Researcher: The target is an antibiotic biosynthesis monooxygenase from Micrococcales: MTTNKCRVIAIFTPKPELFSEVKDLLTVITPEVYKEPGCELYQLHESVDGQLVFVETWTTREDWVFHGTQDPVARIQAGIAGKLETDVVVMEMYETDAL

The starting binder is a nanobody, numbered sequentially along its chain: QVQLQESGGGLVQAGGSLRLSCAASGGISSIASMAWFRQAPGKAREFAAGIVLLLGITDYEDSVKGRFTISRDNAKNTMYLQMNSLKPEDTAVYYCAAVALGKFRPLREIKDDDYWGKGTQVTVSS

Modelled complex:
Amino acid sequence: MTTNKCRVIAIFTPKPELFSEVKDLLTVITPEVYKEPGCELYQLHESVDGQLVFVETWTTREDWVFHGTQDPVARIQAGIAGKLETDVVVMEMYETDAL
Amino acid sequence: QVQLQESGGGLVQAGGSLRLSCAASGGISSIASMAWFRQAPGKAREFAAGIVLLLGITDYEDSVKGRFTISRDNAKNTMYLQMNSLKPEDTAVYYCAAVALGKFRPLREIKDDDYWGKGTQVTVSS
């Protein structure tokens, strides 16, 4: 039985005029997340269509749940209020048996 | 100041379903996370299900996993608990709880000084 790590895609779509502000916030927060237990990958990407995307790997789902209640996420929630076109899109994913 | 009001409790036969609601006055935007706790007679209050509102991250106690589904409707400032395949051991007072934005708690460890509703009774008959 293999341990199947918790993989996450989190997509932020800032209002265009606020894109740089949201990007700066998410960038500043990233190092704090790497200090959290089970954080194996937490990497911000910028799409060509004006979205900011975290690609994440957590050792366990419980580590990801814990992350969701910690200071970095609360700072994101406070800092993005009113600045996004849509709600954050979050996909929780697990590797399939296909190699 | 956030106030929480539960509804949807009642009497149901084993195998049945109920949907609990928790309406938050004072705006869901001031809340980081919400959860349902339950307390059976003579027992300690126990975590059942919780949700991190920004990310939609959910957590469930093992005994309810696969039967209960927590969800939110941010437009209505309301959290829901869909309870399916109910068993007599699910009989309890169910409390809605919430943690304010900027105050950080693990979902299972919401404290007395956070926000709590007055509870709604769920009774599952054999």
């Amino acid at each position: 039985m293999t341990t199947n790590k918790c993989r996450v895609i989190a997509i932020f779509t800032p209002k265009p005029e606020l894109f740089s502000e949201v990007k700066d916030l998410l960038t500043v927060i990233t190092p704090e997340v790497y200090k959290e237990p089970g954080c194996e990958l937490y990497q911000l990407h910028e799409s060509v269509d004006g979205q900011l995307v975290f690609v994440e790997t957590w050792t366990t789902r419980e580590d990801w749940v814990f992350h969701g209640t910690q200071d970095p996420v609360a700072r994101i929630q406070a800092g993005i209020a009113g600045k996004l076109e849509t709600d954050v899109v979050v996909m929780e994913m697990y590797e399939t048996d296909a190699l | 100041q956030v106030q929480l009001q539960e509804s949807g409790g009642g009497l149901v036969q084993a195998g049945g379903s109920l949907r609990l609601s928790c309406a938050a006055s004072g705006g869901i935007s001031s809340i980081a996370s919400m959860a349902w706790f339950r307390q059976a007679p003579g027992k300690a209050r126990e975590f059942a299900a919780g949700i991190v509102l920004l990310l939609g991250i959910t957590d469930y106690e093992d005994s309810v996993k696969g039967r209960f589904t927590i969800s939110r409707d941010n437009a209505k400032n309301t959290m829901y608990l869909q309870m399916n395949s109910l068993k007599p051991e699910d009989t309890a007072v169910y409390y809605c709880a919430a943690v304010a934005l900027g105050k950080f708690r693990p979902l299972r460890e919401i404290k007395d000084d956070d926000y709590w509703g007055k509870g709604t009774q769920v009774t599952v008959s054999s």

Where does it sit?

Modeller: Mostly on the target's helical stretch from R61 to I80. In the binder's CDR1, the I31 backbone hydrogen-bonds to target Q77. In CDR2, V52 lies against target G68, L54 against I76, Q77 and I80, L55 against V73 and V90, and I57 and D59 against V65, while T58 hydrogen-bonds to R61. In CDR3, L101 meets target Q77 and A78, F104 meets D71 and A74, and L107 meets T69. All structures and binding outcomes here are computed, and none comes from an assay.

Researcher: Each round mutates the best binder so far, the reference. What does A32Q/T58Y do?

Modeller: Predicted binding is much stronger, and this becomes the reference. A32 only grazes target Q77, whereas the longer Q32 reaches target T69. Y58 keeps the backbone hydrogen bond to target R61 but loses threonine's other bond to it. Binder N74 also gains a hydrogen bond to target D87, while L54 and L107 each lose a contact. The two mutations arrive together, so neither can take the credit alone.

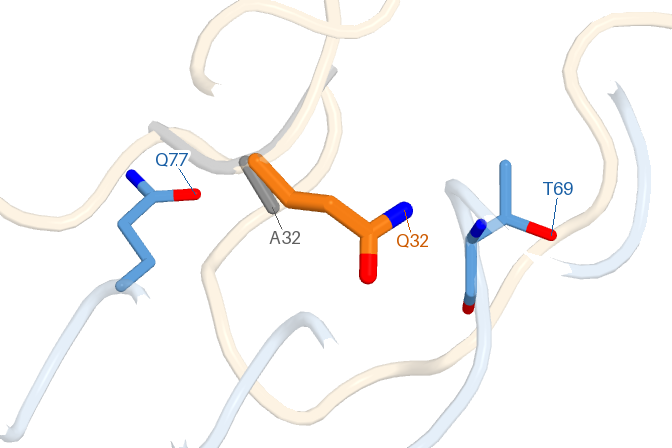
A32Q near target T69 and Q77, with the old side chain gray, the new one orange and target residues blue. These views use one predicted model apiece and draw its polar contacts as dashes; some don't hold up in repeat predictions, and the text doesn't count them.

Researcher: What about V52S?

Modeller: Predicted binding is much weaker. Valine rests against target G68, while serine hydrogen-bonds to target Q77 in a shifted pose. Binder I31 loses its bond to Q77, Q32 leaves T69 and L54 leaves I76. New contacts elsewhere apparently fail to make up for these.

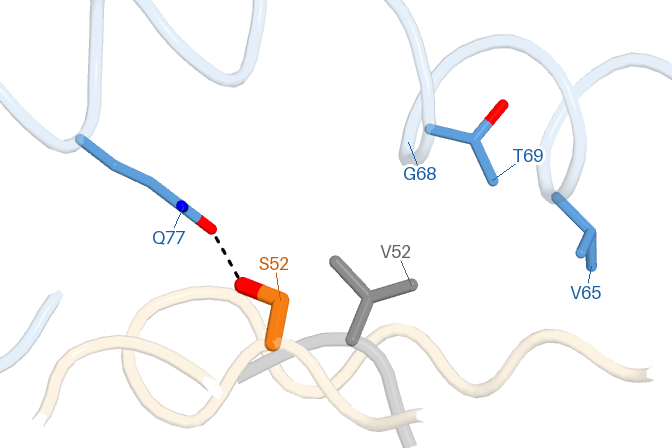
V52S with target V65, G68, T69 and Q77.

Researcher: And F104G?

Modeller: It gives stronger predicted binding and is carried forward. The phenylalanine ring covers target Q70, D71 and A74; glycine instead makes a backbone hydrogen bond to Q70. Binder Q32 also gains a bond to the target T69 backbone. Removing the ring may let both loops settle against this polar patch.

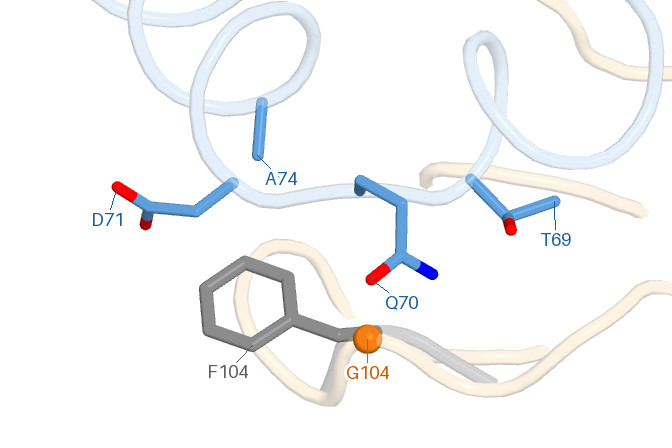
F104G beside target T69, Q70, D71 and A74.

Researcher: How does L54Y fare?

Modeller: Binding is predicted to be much weaker. Leucine touches target I76 and Q77. Tyrosine keeps Q77 and reaches I80 and V88, but gives up I76, and binder I31 loses its bond to Q77. The ring may be the wrong shape to sit here without disturbing CDR1.

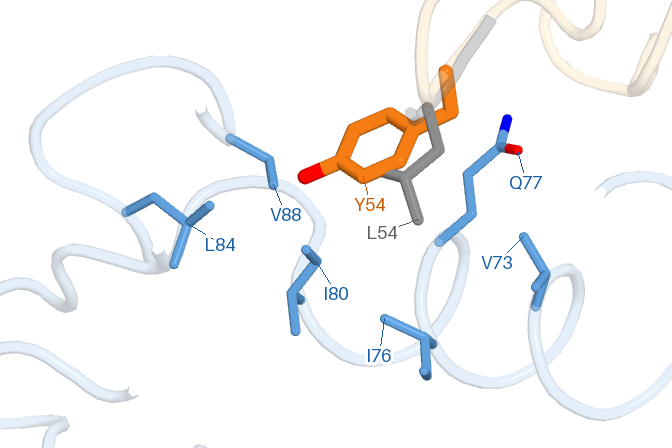
L54Y among target I76, Q77, I80 and V88.

Researcher: What happens with V52R/I57M?

Modeller: Predicted binding is far weaker, and no reliable pose emerges. In the reference, V52 sits against target G68 and I57 against W64 and V65. Arginine may be too large for that close approach, but the methionine could contribute too.

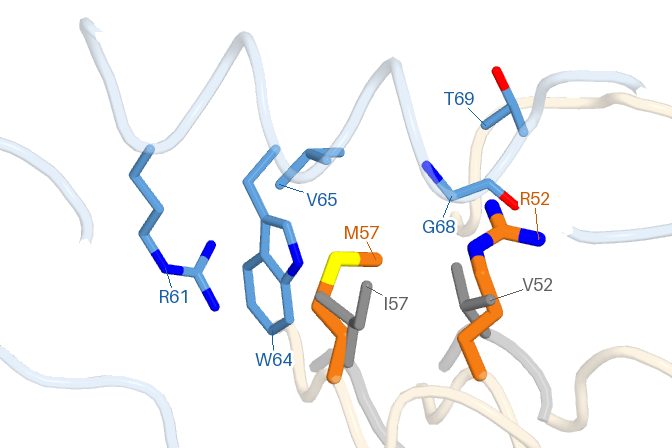
V52R/I57M near target W64, V65 and G68.

Researcher: And I31Q, in CDR1?

Modeller: Much weaker predicted binding. Isoleucine's backbone bonds to target Q77, but glutamine holds no consistent contact. The pose moves, binder S33 takes up a bond to Q77, and Q32 loses its hold on target T69. Since the original bond uses the backbone, the isoleucine side chain may help by shaping the loop.

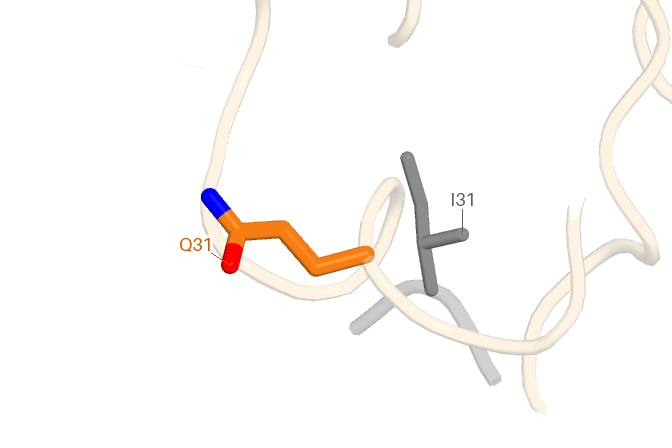
I31Q, with the old binder overlaid on the new pose and no target residue near enough to draw.

Researcher: What comes of V52L/R105W?

Modeller: The pair makes predicted binding much weaker. Leucine extends position 52's contact from target G68 to V65 and T69, while tryptophan, like arginine, only brushes T69. Binder G104 loses its bond to Q70, P106 leaves F66 and L55 leaves V90. Extra bulk may displace CDR3, though either mutation could be responsible.

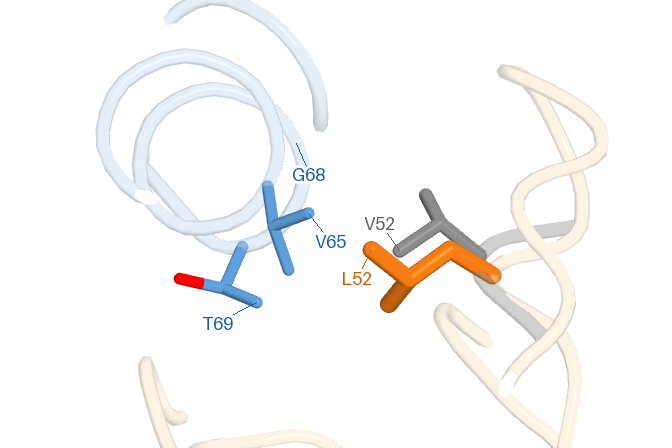
V52L against target V65, G68 and T69.

Researcher: How about L54N?

Modeller: Predicted binding is much weaker. Asparagine keeps target Q77 but loses I76. Binder I31's bond to Q77 and L55's contact with V90 go as well. A polar amide is probably a poor substitute for leucine beside the hydrophobic I76.

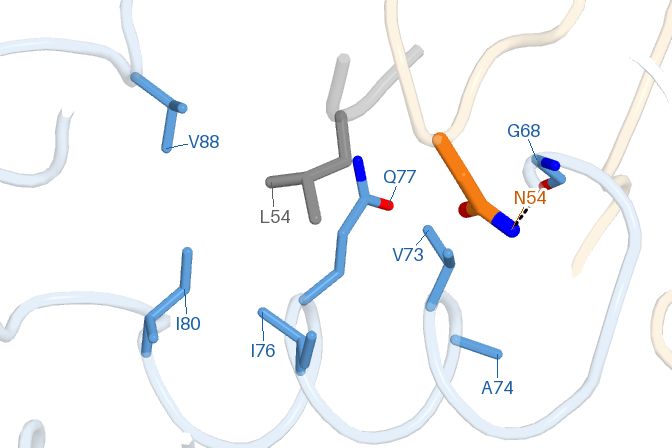
L54N with target V73, I76, Q77 and I80.

Researcher: What does V52S do on the present reference?

Modeller: Predicted binding is stronger, so S52 joins the reference. Serine stays against target G68, as valine does. Binder L54 picks up V73 as L55 releases it, Y58 settles against R61, and L107 regains T69. The only difference from the earlier V52S round is G104 in place of F104, which suggests that the smaller side chain helps once that ring is gone.

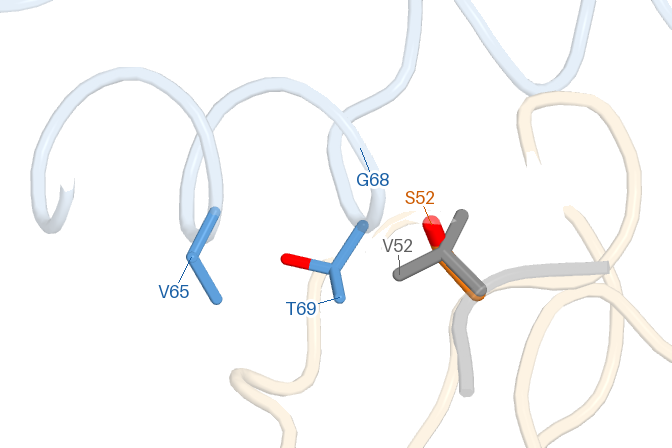
V52S alongside target V65, G68 and T69.

Researcher: And Q32L/L54F?

Modeller: Together they give much weaker predicted binding. In the reference, Q32 hydrogen-bonds to the backbone of target G68, T69 and Q70. Leucine still touches T69 and A74, but its side chain cannot make those bonds. F54 trades target V73 for F12, I80 and V88, and binder L101 leaves Q77. The wider hydrophobic contact does not seem to repay the losses, although the two effects cannot be separated.

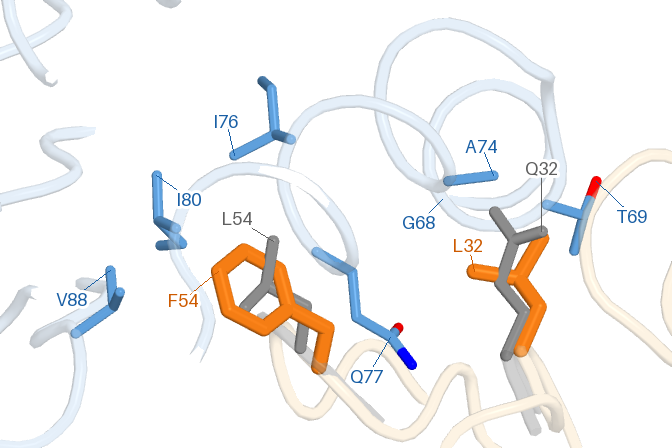
Q32L/L54F with target G68, T69, A74, I76, Q77 and I80.

Researcher: What about G104F/L107Y?

Modeller: Predicted binding is far weaker. F104 returns to target Q70, D71 and A74, replacing glycine's backbone bond, while Y107 touches V65 and T69 just as leucine does. Binder Q32 loses its bonds to G68 and Q70 and its contact with A74. That fits the idea that the ring at 104 interferes with Q32, without clearing the tyrosine.

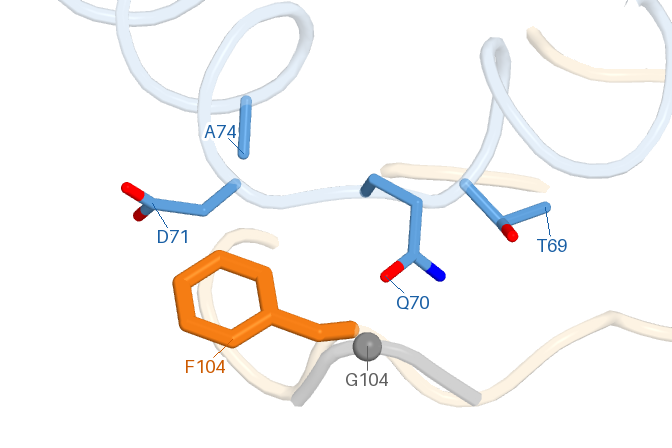
G104F beside target T69, Q70, D71 and A74.

Researcher: How does S52P/L107Q turn out?

Modeller: Much weaker in predicted binding, with no dependable pose. The reference has S52 against target G68 and L107 against V65 and T69. Proline could distort CDR2 and glutamine could weaken a hydrophobic contact, but there is no structure to decide between them.

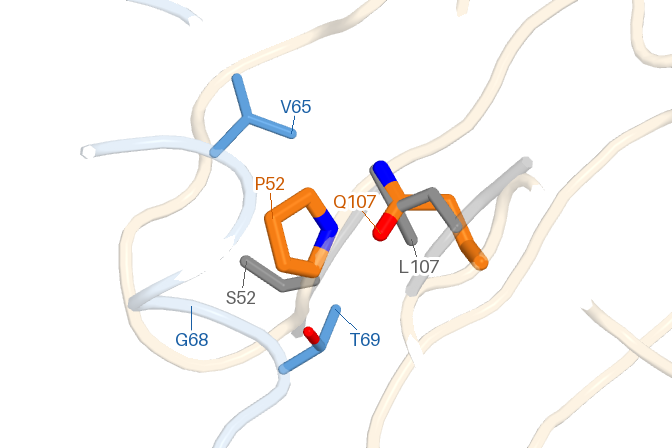
S52P/L107Q overlaid on the earlier pose, near target V65, G68 and T69.

Researcher: And Y58F/L101F?

Modeller: Predicted binding is much weaker, and the binder's placement is uncertain. Y58 normally lies against target R61 and bonds to it through the backbone, while L101 touches A74 and Q77. The pair removes a hydroxyl and adds bulk facing the helix; the contacts do not reveal which matters.

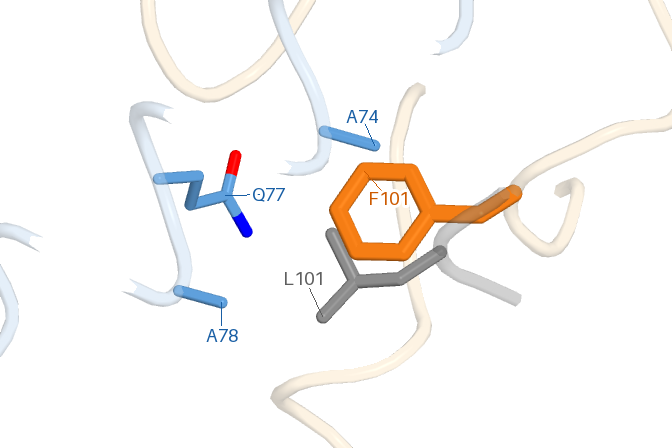
L101F near target A74, Q77 and A78.

Researcher: What does Q32F do alone?

Modeller: Predicted binding is weaker. Phenylalanine keeps target T69 and A74 and adds V73, but the hydrogen bonds to the backbone of G68, T69 and Q70 disappear. Binder L54 and L55 each gain a hydrophobic contact too. This patch appears to favor an amide that can pair with its backbone over extra nonpolar surface.

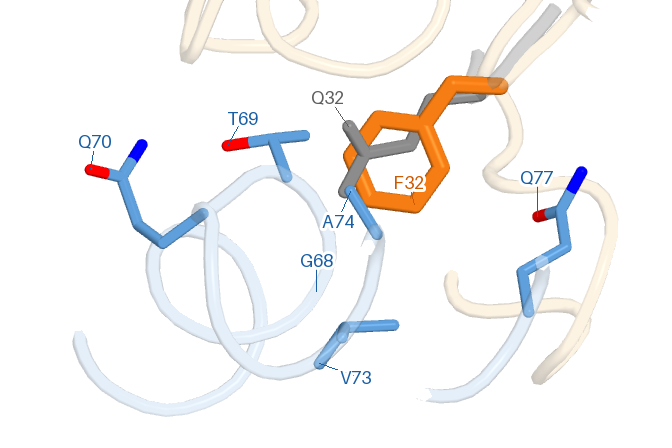
Q32F with target G68, T69, Q70, V73 and A74.

Researcher: And L107K?

Modeller: Lysine makes predicted binding much weaker. Leucine rests against target V65 and T69, and lysine hardly reaches either. A flexible, charged side chain probably covers this small, largely nonpolar surface poorly.

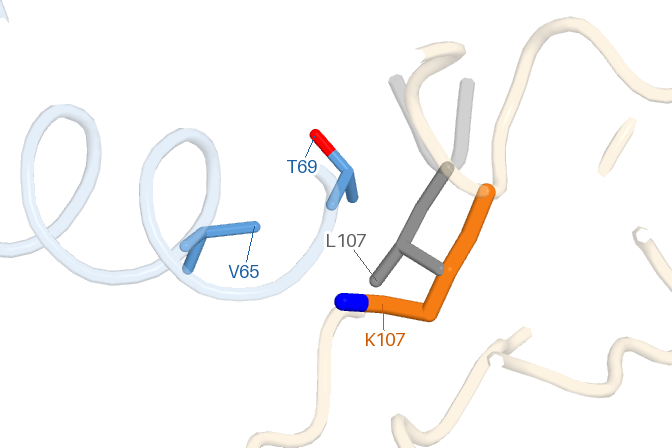
L107K beside target V65 and T69.

Researcher: What follows from I31L/G104D?

Modeller: Much weaker predicted binding, without a trustworthy pose. Both original residues make backbone hydrogen bonds, I31 to target Q77 and G104 to Q70. Leucine might reshape CDR1, or aspartate might crowd CDR3 and bring a negative charge near target D71.

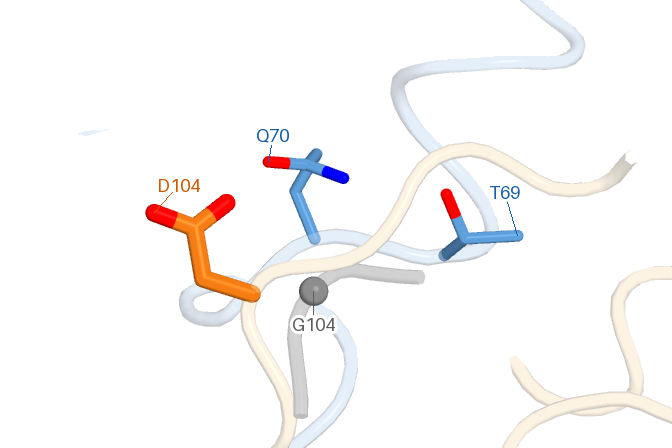
G104D overlaid on the earlier pose, by target T69 and Q70.

Researcher: How does L54R compare?

Modeller: Binding is predicted to be far weaker, and no convincing pose is found. Leucine fits against target V73, I76 and Q77. A long, charged side chain is likely costly to bury beside the two hydrophobic residues.

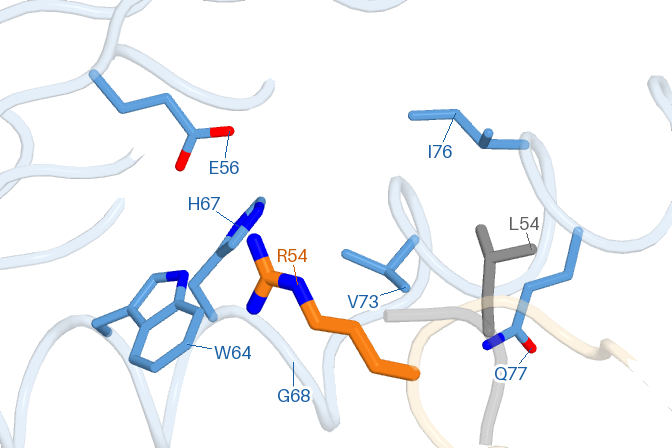
L54R with target E56, W64, V73, I76 and Q77.

Researcher: And Q32S/L54S?

Modeller: Predicted binding is much weaker, with the pose unresolved. Serine is probably too short to reproduce Q32's bonds to target G68, T69 and Q70, and too small and polar to replace L54 against V73 and I76. Either loss could account for the result.

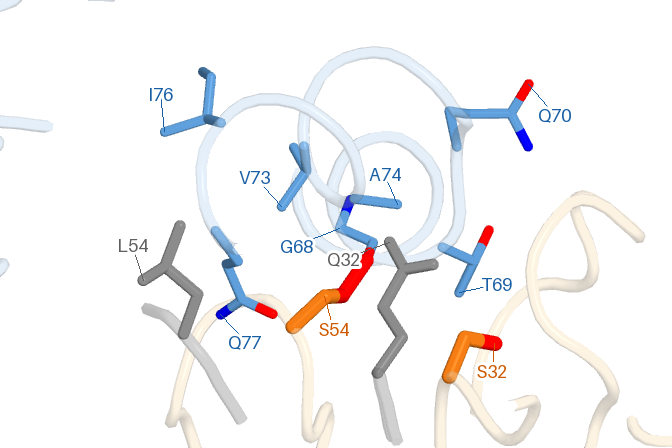
Q32S/L54S near target G68, T69, Q70, V73 and I76.

Researcher: What about I31H?

Modeller: It gives far weaker predicted binding and no reliable pose. Histidine can in principle make isoleucine's backbone bond to target Q77, so that contact alone does not explain the outcome. As with glutamine, losing the branched hydrophobic side chain may unsettle CDR1.

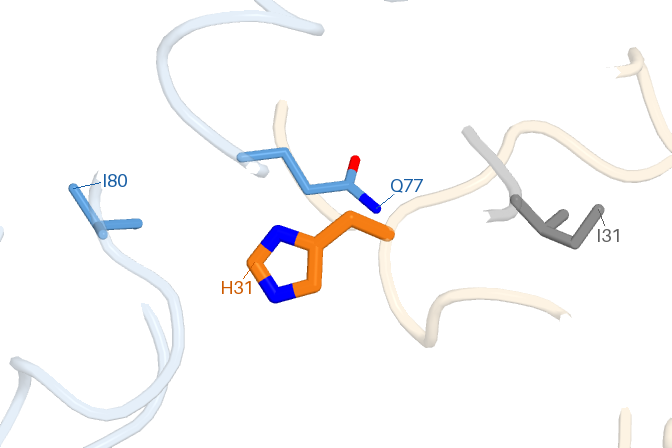
I31H overlaid on the earlier pose, near target Q77 and I80.

Researcher: Which design is best overall?

Modeller: The one carrying A32Q/V52S/T58Y/F104G. Its predicted binding is much stronger than the starting binder's, and its interface is modelled with confidence.

Its sequence is: QVQLQESGGGLVQAGGSLRLSCAASGGISSIQSMAWFRQAPGKAREFAAGISLLLGIYDYEDSVKGRFTISRDNAKNTMYLQMNSLKPEDTAVYYCAAVALGKGRPLREIKDDDYWGKGTQVTVSS

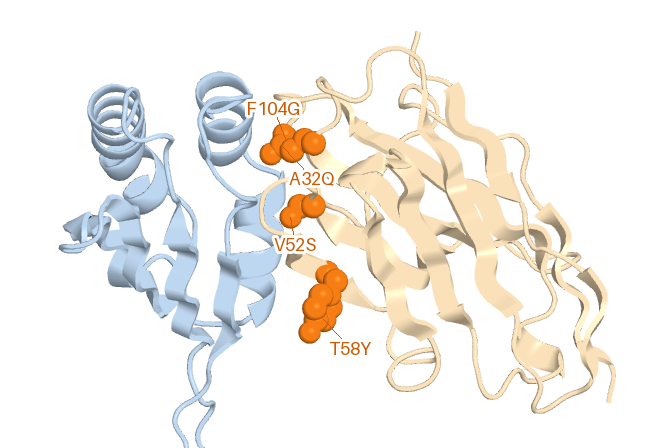
The whole final complex, with the target pale blue, the binder pale orange and side chains that differ from the start as orange spheres.

Researcher: So what does this target want from a binder?

Modeller: The predictions favor hydrogen bonds to the target's G68 to Q70 stretch, flanked by moderately sized hydrophobic side chains. On the binder, that means glutamine at 32 to reach the target backbone, glycine at 104 to approach Q70, and serine at 52 against G68, provided G104 is present.

Around that center, they favor isoleucine at 31, whose backbone bonds to target Q77, leucine at 54 against V73 and I76, and leucine at 107 against V65 and T69. The best design also has L55 against target V88 and V90, I57 against W64 and V65, Y58 against R61, L101 against A74 and Q77, and P106 against F66, though none of these is tested alone.

They disfavor polar replacements at 31, aromatic, polar or charged ones at 54, lysine at 107, and phenylalanine at 32 or 104. Larger residues at 52 also fare poorly, though only in paired mutations. Touching more of the target tends not to help predicted binding when it costs the hydrogen bonds made by binder residues 31, 32 and 104.